Interviewer: The target is an anti-sigma factor antagonist from Phycisphaerae.

Target sequence: MWNPFARKEREQDDAAVGSVEAGSSSRPRGHAEIAEVEHIGATAVITLTVTELTGVEAAERLTELLDQLAAAGSMNFILDVQNVQHMDSACLGTLVKSFRALDSIGGRIALVNADRSVQYLFKLTKLDRVFPICVDVMTALNVIERAATRAAG

Starting minibinder: QSVKEEFEEIKEKLVKILEKRGEHRLARVFEETFEEINDDNREIYYVMLLVFKYFFKVLEEED

This is the structural model for those sequences.
Amino acid sequence: MWNPFARKEREQDDAAVGSVEAGSSSRPRGHAEIAEVEHIGATAVITLTVTELTGVEAAERLTELLDQLAAAGSMNFILDVQNVQHMDSACLGTLVKSFRALDSIGGRIALVNADRSVQYLFKLTKLDRVFPICVDVMTALNVIERAATRAAG
Amino acid sequence: QSVKEEFEEIKEKLVKILEKRGEHRLARVFEETFEEINDDNREIYYVMLLVFKYFFKVLEEED
């Protein structure tokens, strides 16, 4: 069943504040984090924390994240989709837009930890040709490195 | 007209625009995106049709 509107059950809200010690309180904009990000050189490893990449809101949040990472200097993305079970056309369109932005500067995007349904979607659409699907982060780093060597030639 | 005809028509227009803009890798992927509709992949075919329609509109507006 392909229902892009499956609801999330997770909610959290802690509005009680006032006398919080000032640590490094420079938080990114937005409360709902769609992903956790780790950097390896010029590559951002992006672990999506949602189970569904569906809907306009998810597509907008993904767009903002990827644009911010590119603006901050990331040239390549490794998108870890281990938690993602569903993806719709809005989120696919967002990934293609991100590919266009990175490709214009010689960068690449790869996916890791995709389940069978995500792999099937990318294979049928041939999107696995611009989004290599790799078994793990190390493999994706190698694929990105080989692609960068070819572009430099 | 059938969904397959609509898909191919939009794909052809997209590919031409992408090639004119020098986006050859994406143009090749979209041109090679060809699948036959069957009972198991019909919804994925519609998903990709929506992606193509979205990108056609985006590219027209970027003129």

Designer: All structures and binding changes here are computational predictions rather than experimental observations.

Interviewer: What happens with Arg21Ser and Val47Tyr in the binder?

Designer: Predicted binding is sharply reduced, with no reliable pose. Serine removes a positive charge near target Arg100, which sounds helpful. But Val47, in the binder's third helix, rests against target Ser89, where a tyrosine ring may not fit. The starting design remains the reference.

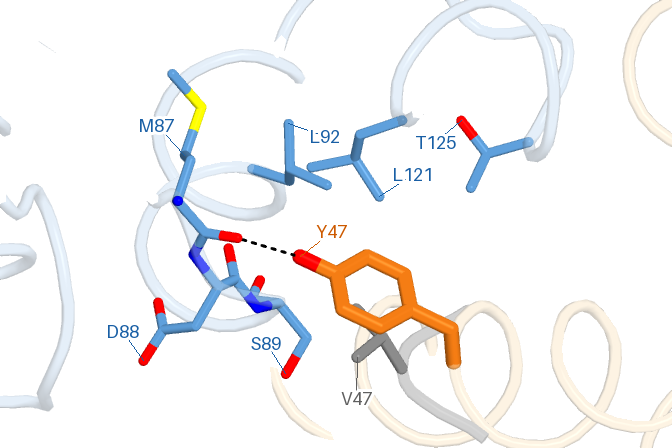
Val47Tyr near target Ser89 and Leu92, with the old side chain gray, the new one orange and target residues blue. Throughout, dashed lines are the polar contacts of just the one model drawn; the text follows the consensus of the predictions, so the two can differ.

Interviewer: And Arg25Met with Leu26Ile, in the second helix?

Designer: They are predicted to diminish binding greatly. Methionine cannot keep Arg25's salt bridge to target Asp103, and isoleucine reshapes a side chain lying against target Val96, Phe99 and Arg100. Either could matter, but the mutant's placement is too uncertain to say.

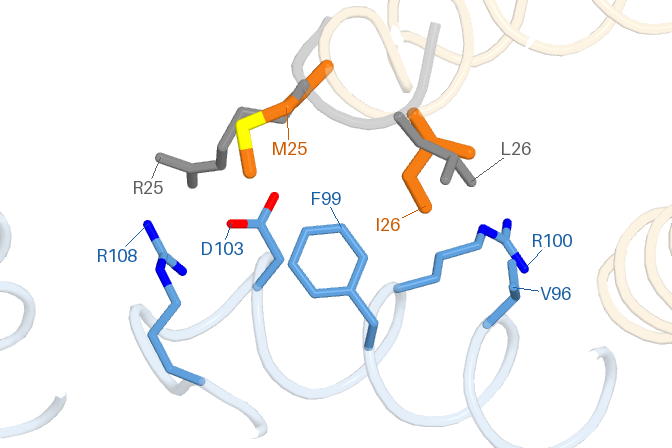
Arg25Met and Leu26Ile with target Val96, Phe99, Arg100, Asp103 and Arg108.

Interviewer: How about Phe30Ile and Glu32Asn?

Designer: Predicted binding falls steeply, leaving no trustworthy pose. Phe30 only grazes target Val96, though it might support the binder's fold. Glu32 pairs with target Arg129, a salt bridge that neutral asparagine cannot form.

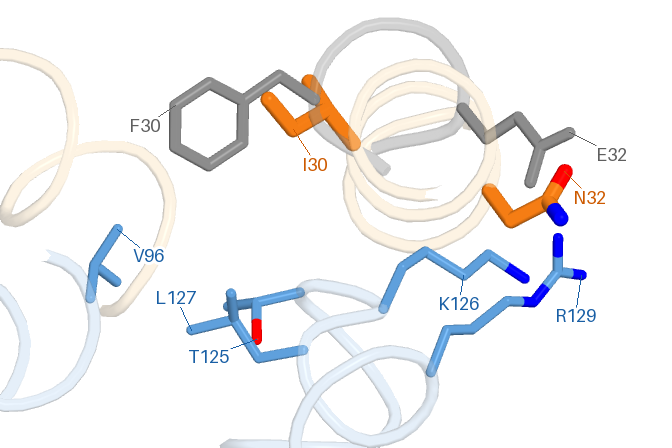
Phe30Ile and Glu32Asn, overlaid on the reference pose, with target Val96 and Arg129.

Interviewer: What about Arg21Tyr with Val51Leu?

Designer: Predicted binding is much reduced, and the model cannot settle on a complex. Position 21, in the first helix, again loses its charge. Val51 nestles against target Ser89 and Leu92, where the longer leucine may crowd the fit.

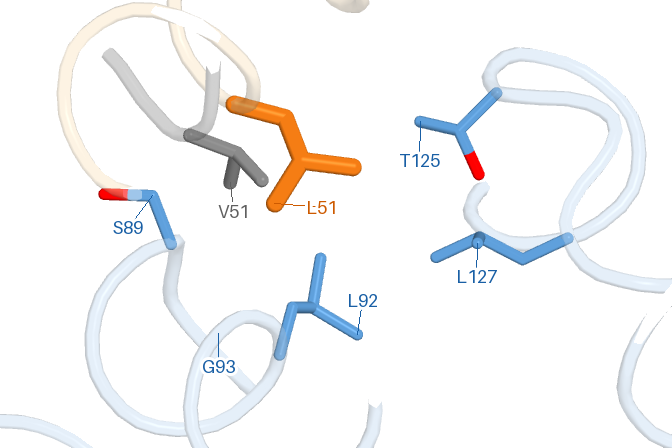
Val51Leu with target Ser89, Leu92 and Gly93.

Interviewer: And Glu35Ala with Leu50Ile?

Designer: This pair is predicted to diminish binding severely, with no dependable pose. Glu35 is a loop residue without a lasting target contact, while Leu50 leans on target Ser89. The contacts do little to explain so large a loss.

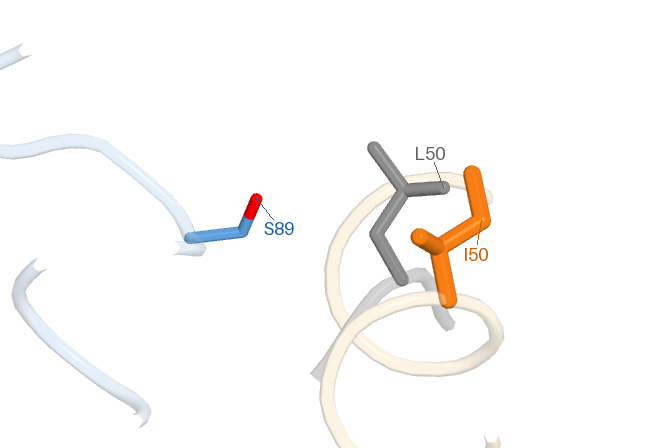
Leu50Ile, overlaid on the reference pose, beside target Ser89.

Interviewer: What do Glu23Gln and Ile44Lys do?

Designer: Predicted binding drops heavily, and the docking becomes uncertain. Glutamine gives up a loop's salt bridge to target Arg100. Lysine puts a charge where Ile44 meets target Tyr120, Leu121 and Leu124, a greasy patch likely to resist it.

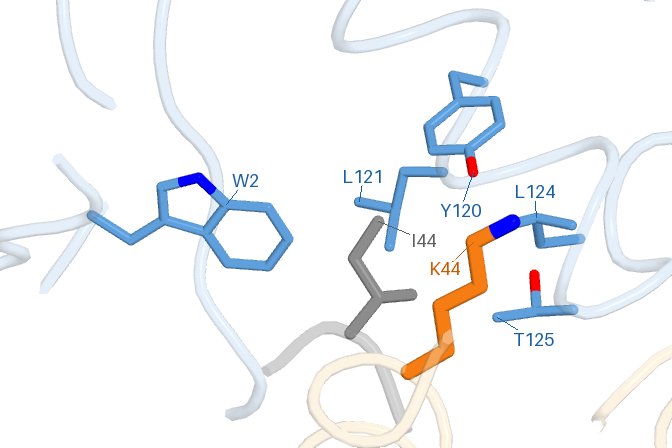
Ile44Lys, overlaid on the reference pose, with target Tyr120, Leu121 and Leu124.

Interviewer: How do Thr33Ala and Leu50Glu fare?

Designer: Predicted binding is improved, and this mutant becomes the reference. Thr33's hydrogen bond to the backbone of target Thr125 gives way to alanine packing against that residue. Glu50 only brushes target Ser89, and binder Arg25 picks up target Val130. Perhaps alanine lets the second helix sit more snugly, or glutamate suits a polar neighbour better than leucine does.

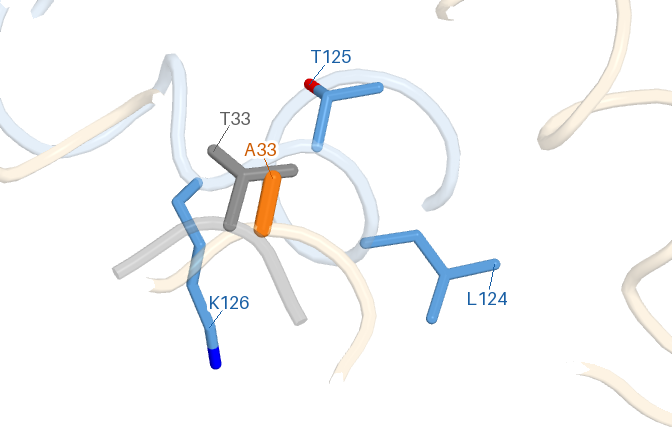
Thr33Ala with target Leu124, Thr125 and Lys126.

Interviewer: And Val29Ile with Phe55Val?

Designer: They are predicted to diminish binding substantially. Ile29 keeps target Arg129 and Val130 but loses Lys126 and Leu127. Phe55 spans target Gly93, Val96, Lys97 and Arg100, whereas valine reaches only Val96. Other contacts come and go, but losing that broad ring is a plausible cause.

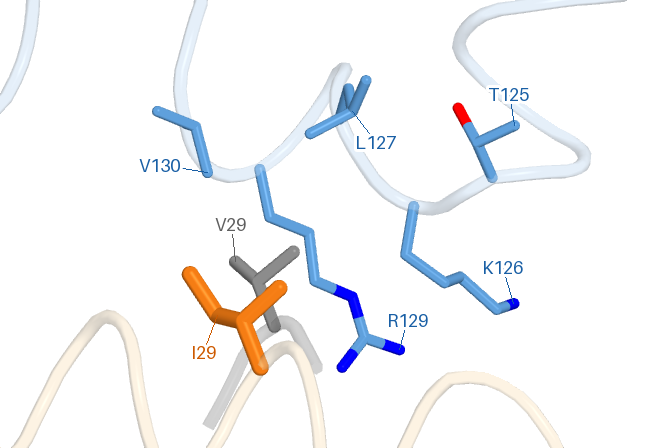
Val29Ile with target Lys126, Leu127, Arg129 and Val130.

Interviewer: What about the loop swaps Glu36Asp and Asp39Asn?

Designer: They are predicted to boost binding, and both enter the reference. Neither original residue holds a steady contact; Asp36 now skims target Lys126 and Arg129, and Asn39 skims target Leu124. The pose also shifts. Binder Val29 gains target Phe99, binder Phe30 settles against target Val96, and the binder's Ala33 backbone hydrogen-bonds to target Arg129. Meanwhile, binder Arg25 and Leu26 shed some packing. The benefit may come from this reseating.

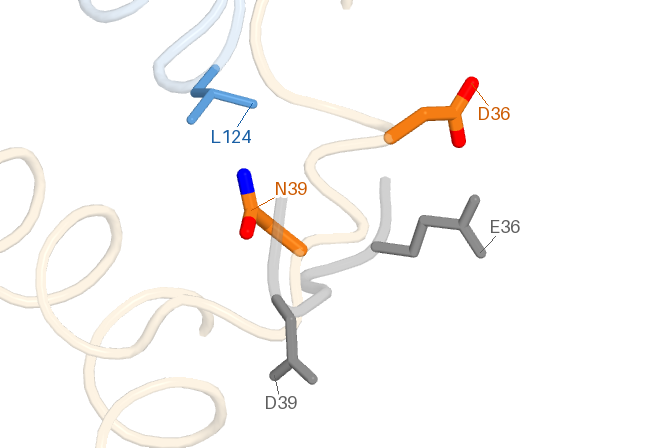
Glu36Asp and Asp39Asn near target Leu124, with the previous binder overlaid on the new pose.

Interviewer: And Glu23Ala with Val29Ile?

Designer: Predicted binding is greatly reduced, without a credible pose. Alanine removes the salt bridge to target Arg100, while isoleucine adds bulk against target Phe99. The lost charge is a suspect, since the glutamine mutant lacks it too.

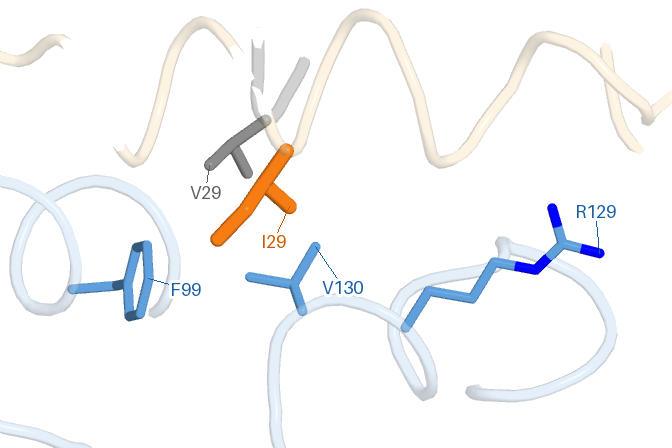
Val29Ile with target Phe99, Arg129 and Val130.

Interviewer: What if Val29Ile comes with Val47Gln?

Designer: Predicted binding again falls a long way, and the binder's position is unresolved. Besides the change against target Phe99, a longer, polar side chain replaces valine at target Ser89. Like the tyrosine mutant, this suggests position 47 prefers something compact.

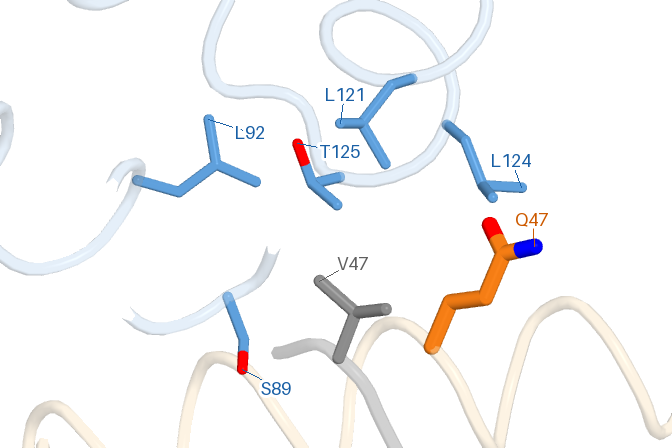
Val47Gln with target Ser89, Leu92 and Leu121.

Interviewer: How about Glu50Asp and Glu62Tyr?

Designer: Together they are predicted to diminish binding strongly, with no firm pose. Aspartate shortens a side chain already only just reaching target Ser89. Tyrosine removes the salt bridge from the binder's tail to target Arg100, possibly the greater cost.

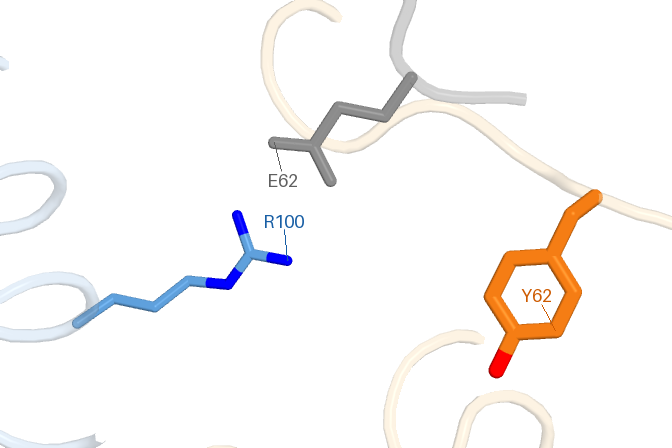
Glu62Tyr, overlaid on the reference pose, beside target Arg100.

Interviewer: And Arg25Leu with Glu62Met?

Designer: Predicted binding is far weaker, and no convincing complex emerges. Arg25 pairs with target Asp103 and Glu62 with target Arg100. Hydrophobic replacements sustain neither bridge, which probably outweighs any relief of repulsion between position 25 and target Arg108.

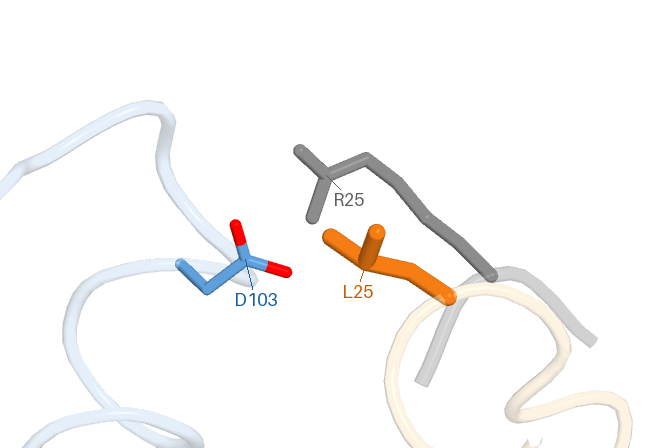
Arg25Leu, overlaid on the reference pose, beside target Asp103.

Interviewer: What about Phe34Ile and Val51Ile?

Designer: A large loss of binding is predicted, and the pose is doubtful. Phe34 covers target Lys126, Leu127 and Val130, a spread isoleucine may not match. Position 51 grows against target Ser89 and Leu92, as in the leucine mutant, so space there may be tight.

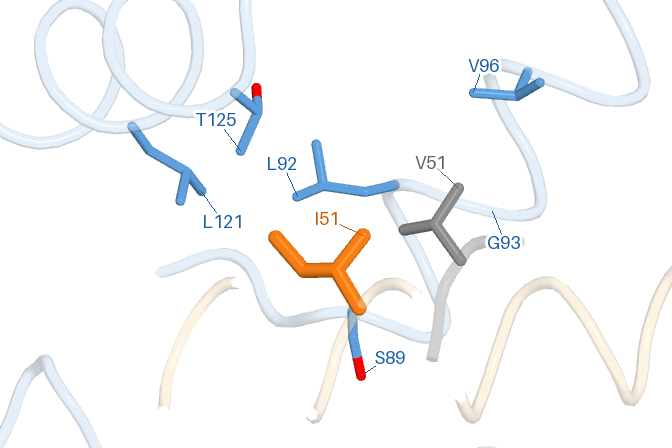
Val51Ile with target Ser89, Leu92 and Val96.

Interviewer: And Ile37Asp with Met48Leu?

Designer: Predicted binding is severely reduced, with no secure placement. Aspartate might attract target Lys126, but it sacrifices the nonpolar surface Ile37 lays against that residue. Branched leucine may fit target Thr125 and Leu127 less well than flexible Met48.

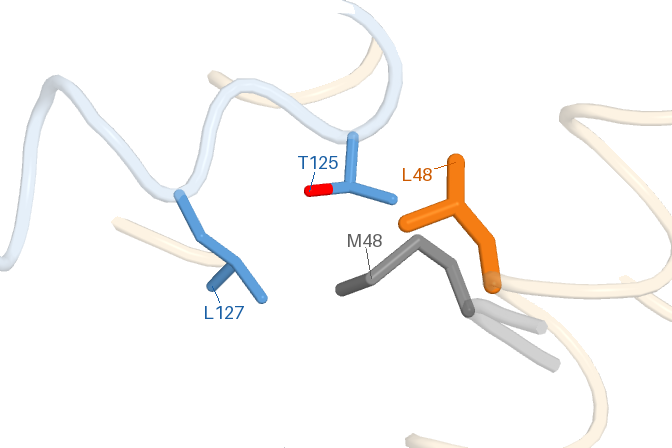
Met48Leu with target Thr125 and Leu127.

Interviewer: How do Glu23Leu and Phe34Tyr turn out?

Designer: They are predicted to diminish binding considerably. Leu23 touches target Arg100 but cannot form the salt bridge. Tyr34 loses its hold on target Lys126, Leu127 and Val130, perhaps because its hydroxyl is poorly accommodated. Despite some new packing nearby, binder Val29 leaves target Phe99, and the backbone bond to target Arg129 disappears.

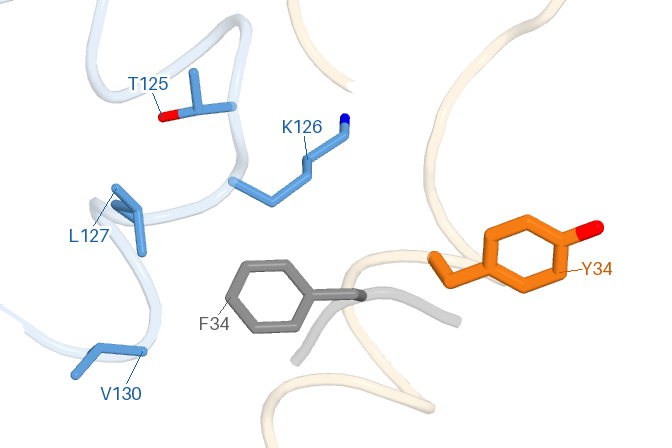
Phe34Tyr with target Lys126, Leu127 and Val130.

Interviewer: What about Arg21Lys with Val29Ile?

Designer: Predicted binding is improved, making this the new reference. Lys21 is still a positive charge near target Arg100, and Ile29 still meets target Phe99. Binder Leu59 gains target Arg100, while binder Ile37 loses target Lys126. These modest changes don't clearly explain the gain. Isoleucine is evidently tolerated here, so the earlier Val29Ile losses may reflect its partner swaps.

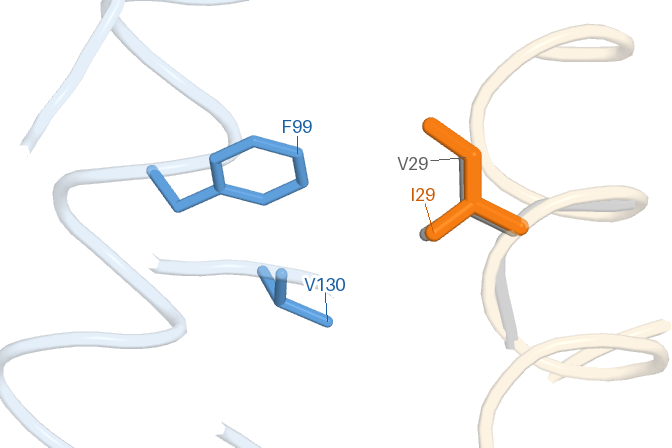
Val29Ile with target Phe99 and Val130.

Interviewer: And Phe34Tyr with Glu62Met?

Designer: Predicted binding is drastically reduced, with no believable pose, so the reference stands. The mutant adds a hydroxyl at the patch around target Leu127 and removes a salt bridge to target Arg100. Both swaps appear in other weakened mutants, but never alone.

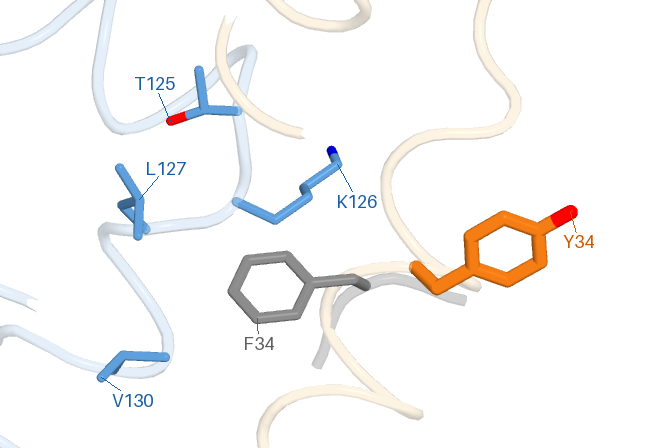
Phe34Tyr, overlaid on the reference pose, with target Lys126, Leu127 and Val130.

Interviewer: Which design is best overall?

Designer: The one carrying Arg21Lys, Val29Ile, Thr33Ala, Glu36Asp, Asp39Asn and Leu50Glu. Its predicted binding is greatly improved over the start, and its interface is modelled with confidence.

Final sequence: QSVKEEFEEIKEKLVKILEKKGEHRLARIFEEAFEDINNDNREIYYVMLEVFKYFFKVLEEED

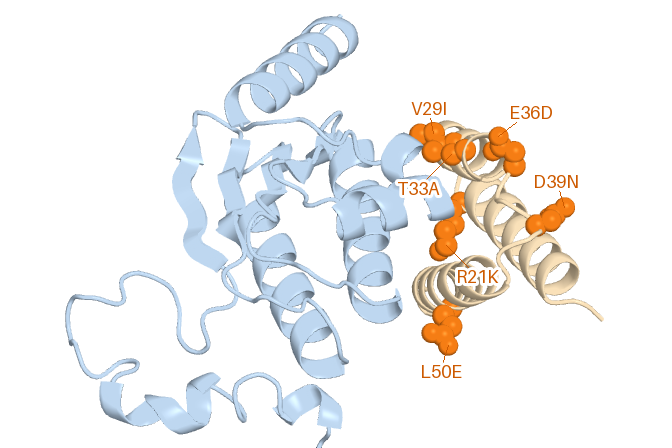
The final complex, with the target pale blue, the binder pale orange and side chains that differ from the start as orange spheres.

Interviewer: So what does this target want from a binder?

Designer: The predictions favor a hydrophobic centre with matched charges around it, though paired swaps leave each position's role an inference.

In the centre, they favor binder Phe34, Ile44 and Met48 over the target stretch from Leu124 to Val130, with small Ala33 alongside. Compact valines at binder positions 47 and 51 suit the area of target Ser89 and Leu92. Binder Leu26, Ile29, Phe30 and Phe55 together cover target Val96, Lys97, Phe99 and Arg100.

At the edges, they favor binder Glu23 and Glu62 for target Arg100, binder Arg25 for target Asp103, and binder Asp36 for target Arg129, which it pairs with in the final model. Binder Glu50 there hydrogen-bonds to target Ser89.

They disfavor removing those salt bridges, enlarging binder positions 47 or 51, replacing the phenylalanines at 30, 34 or 55, and putting charges at 37 or 44.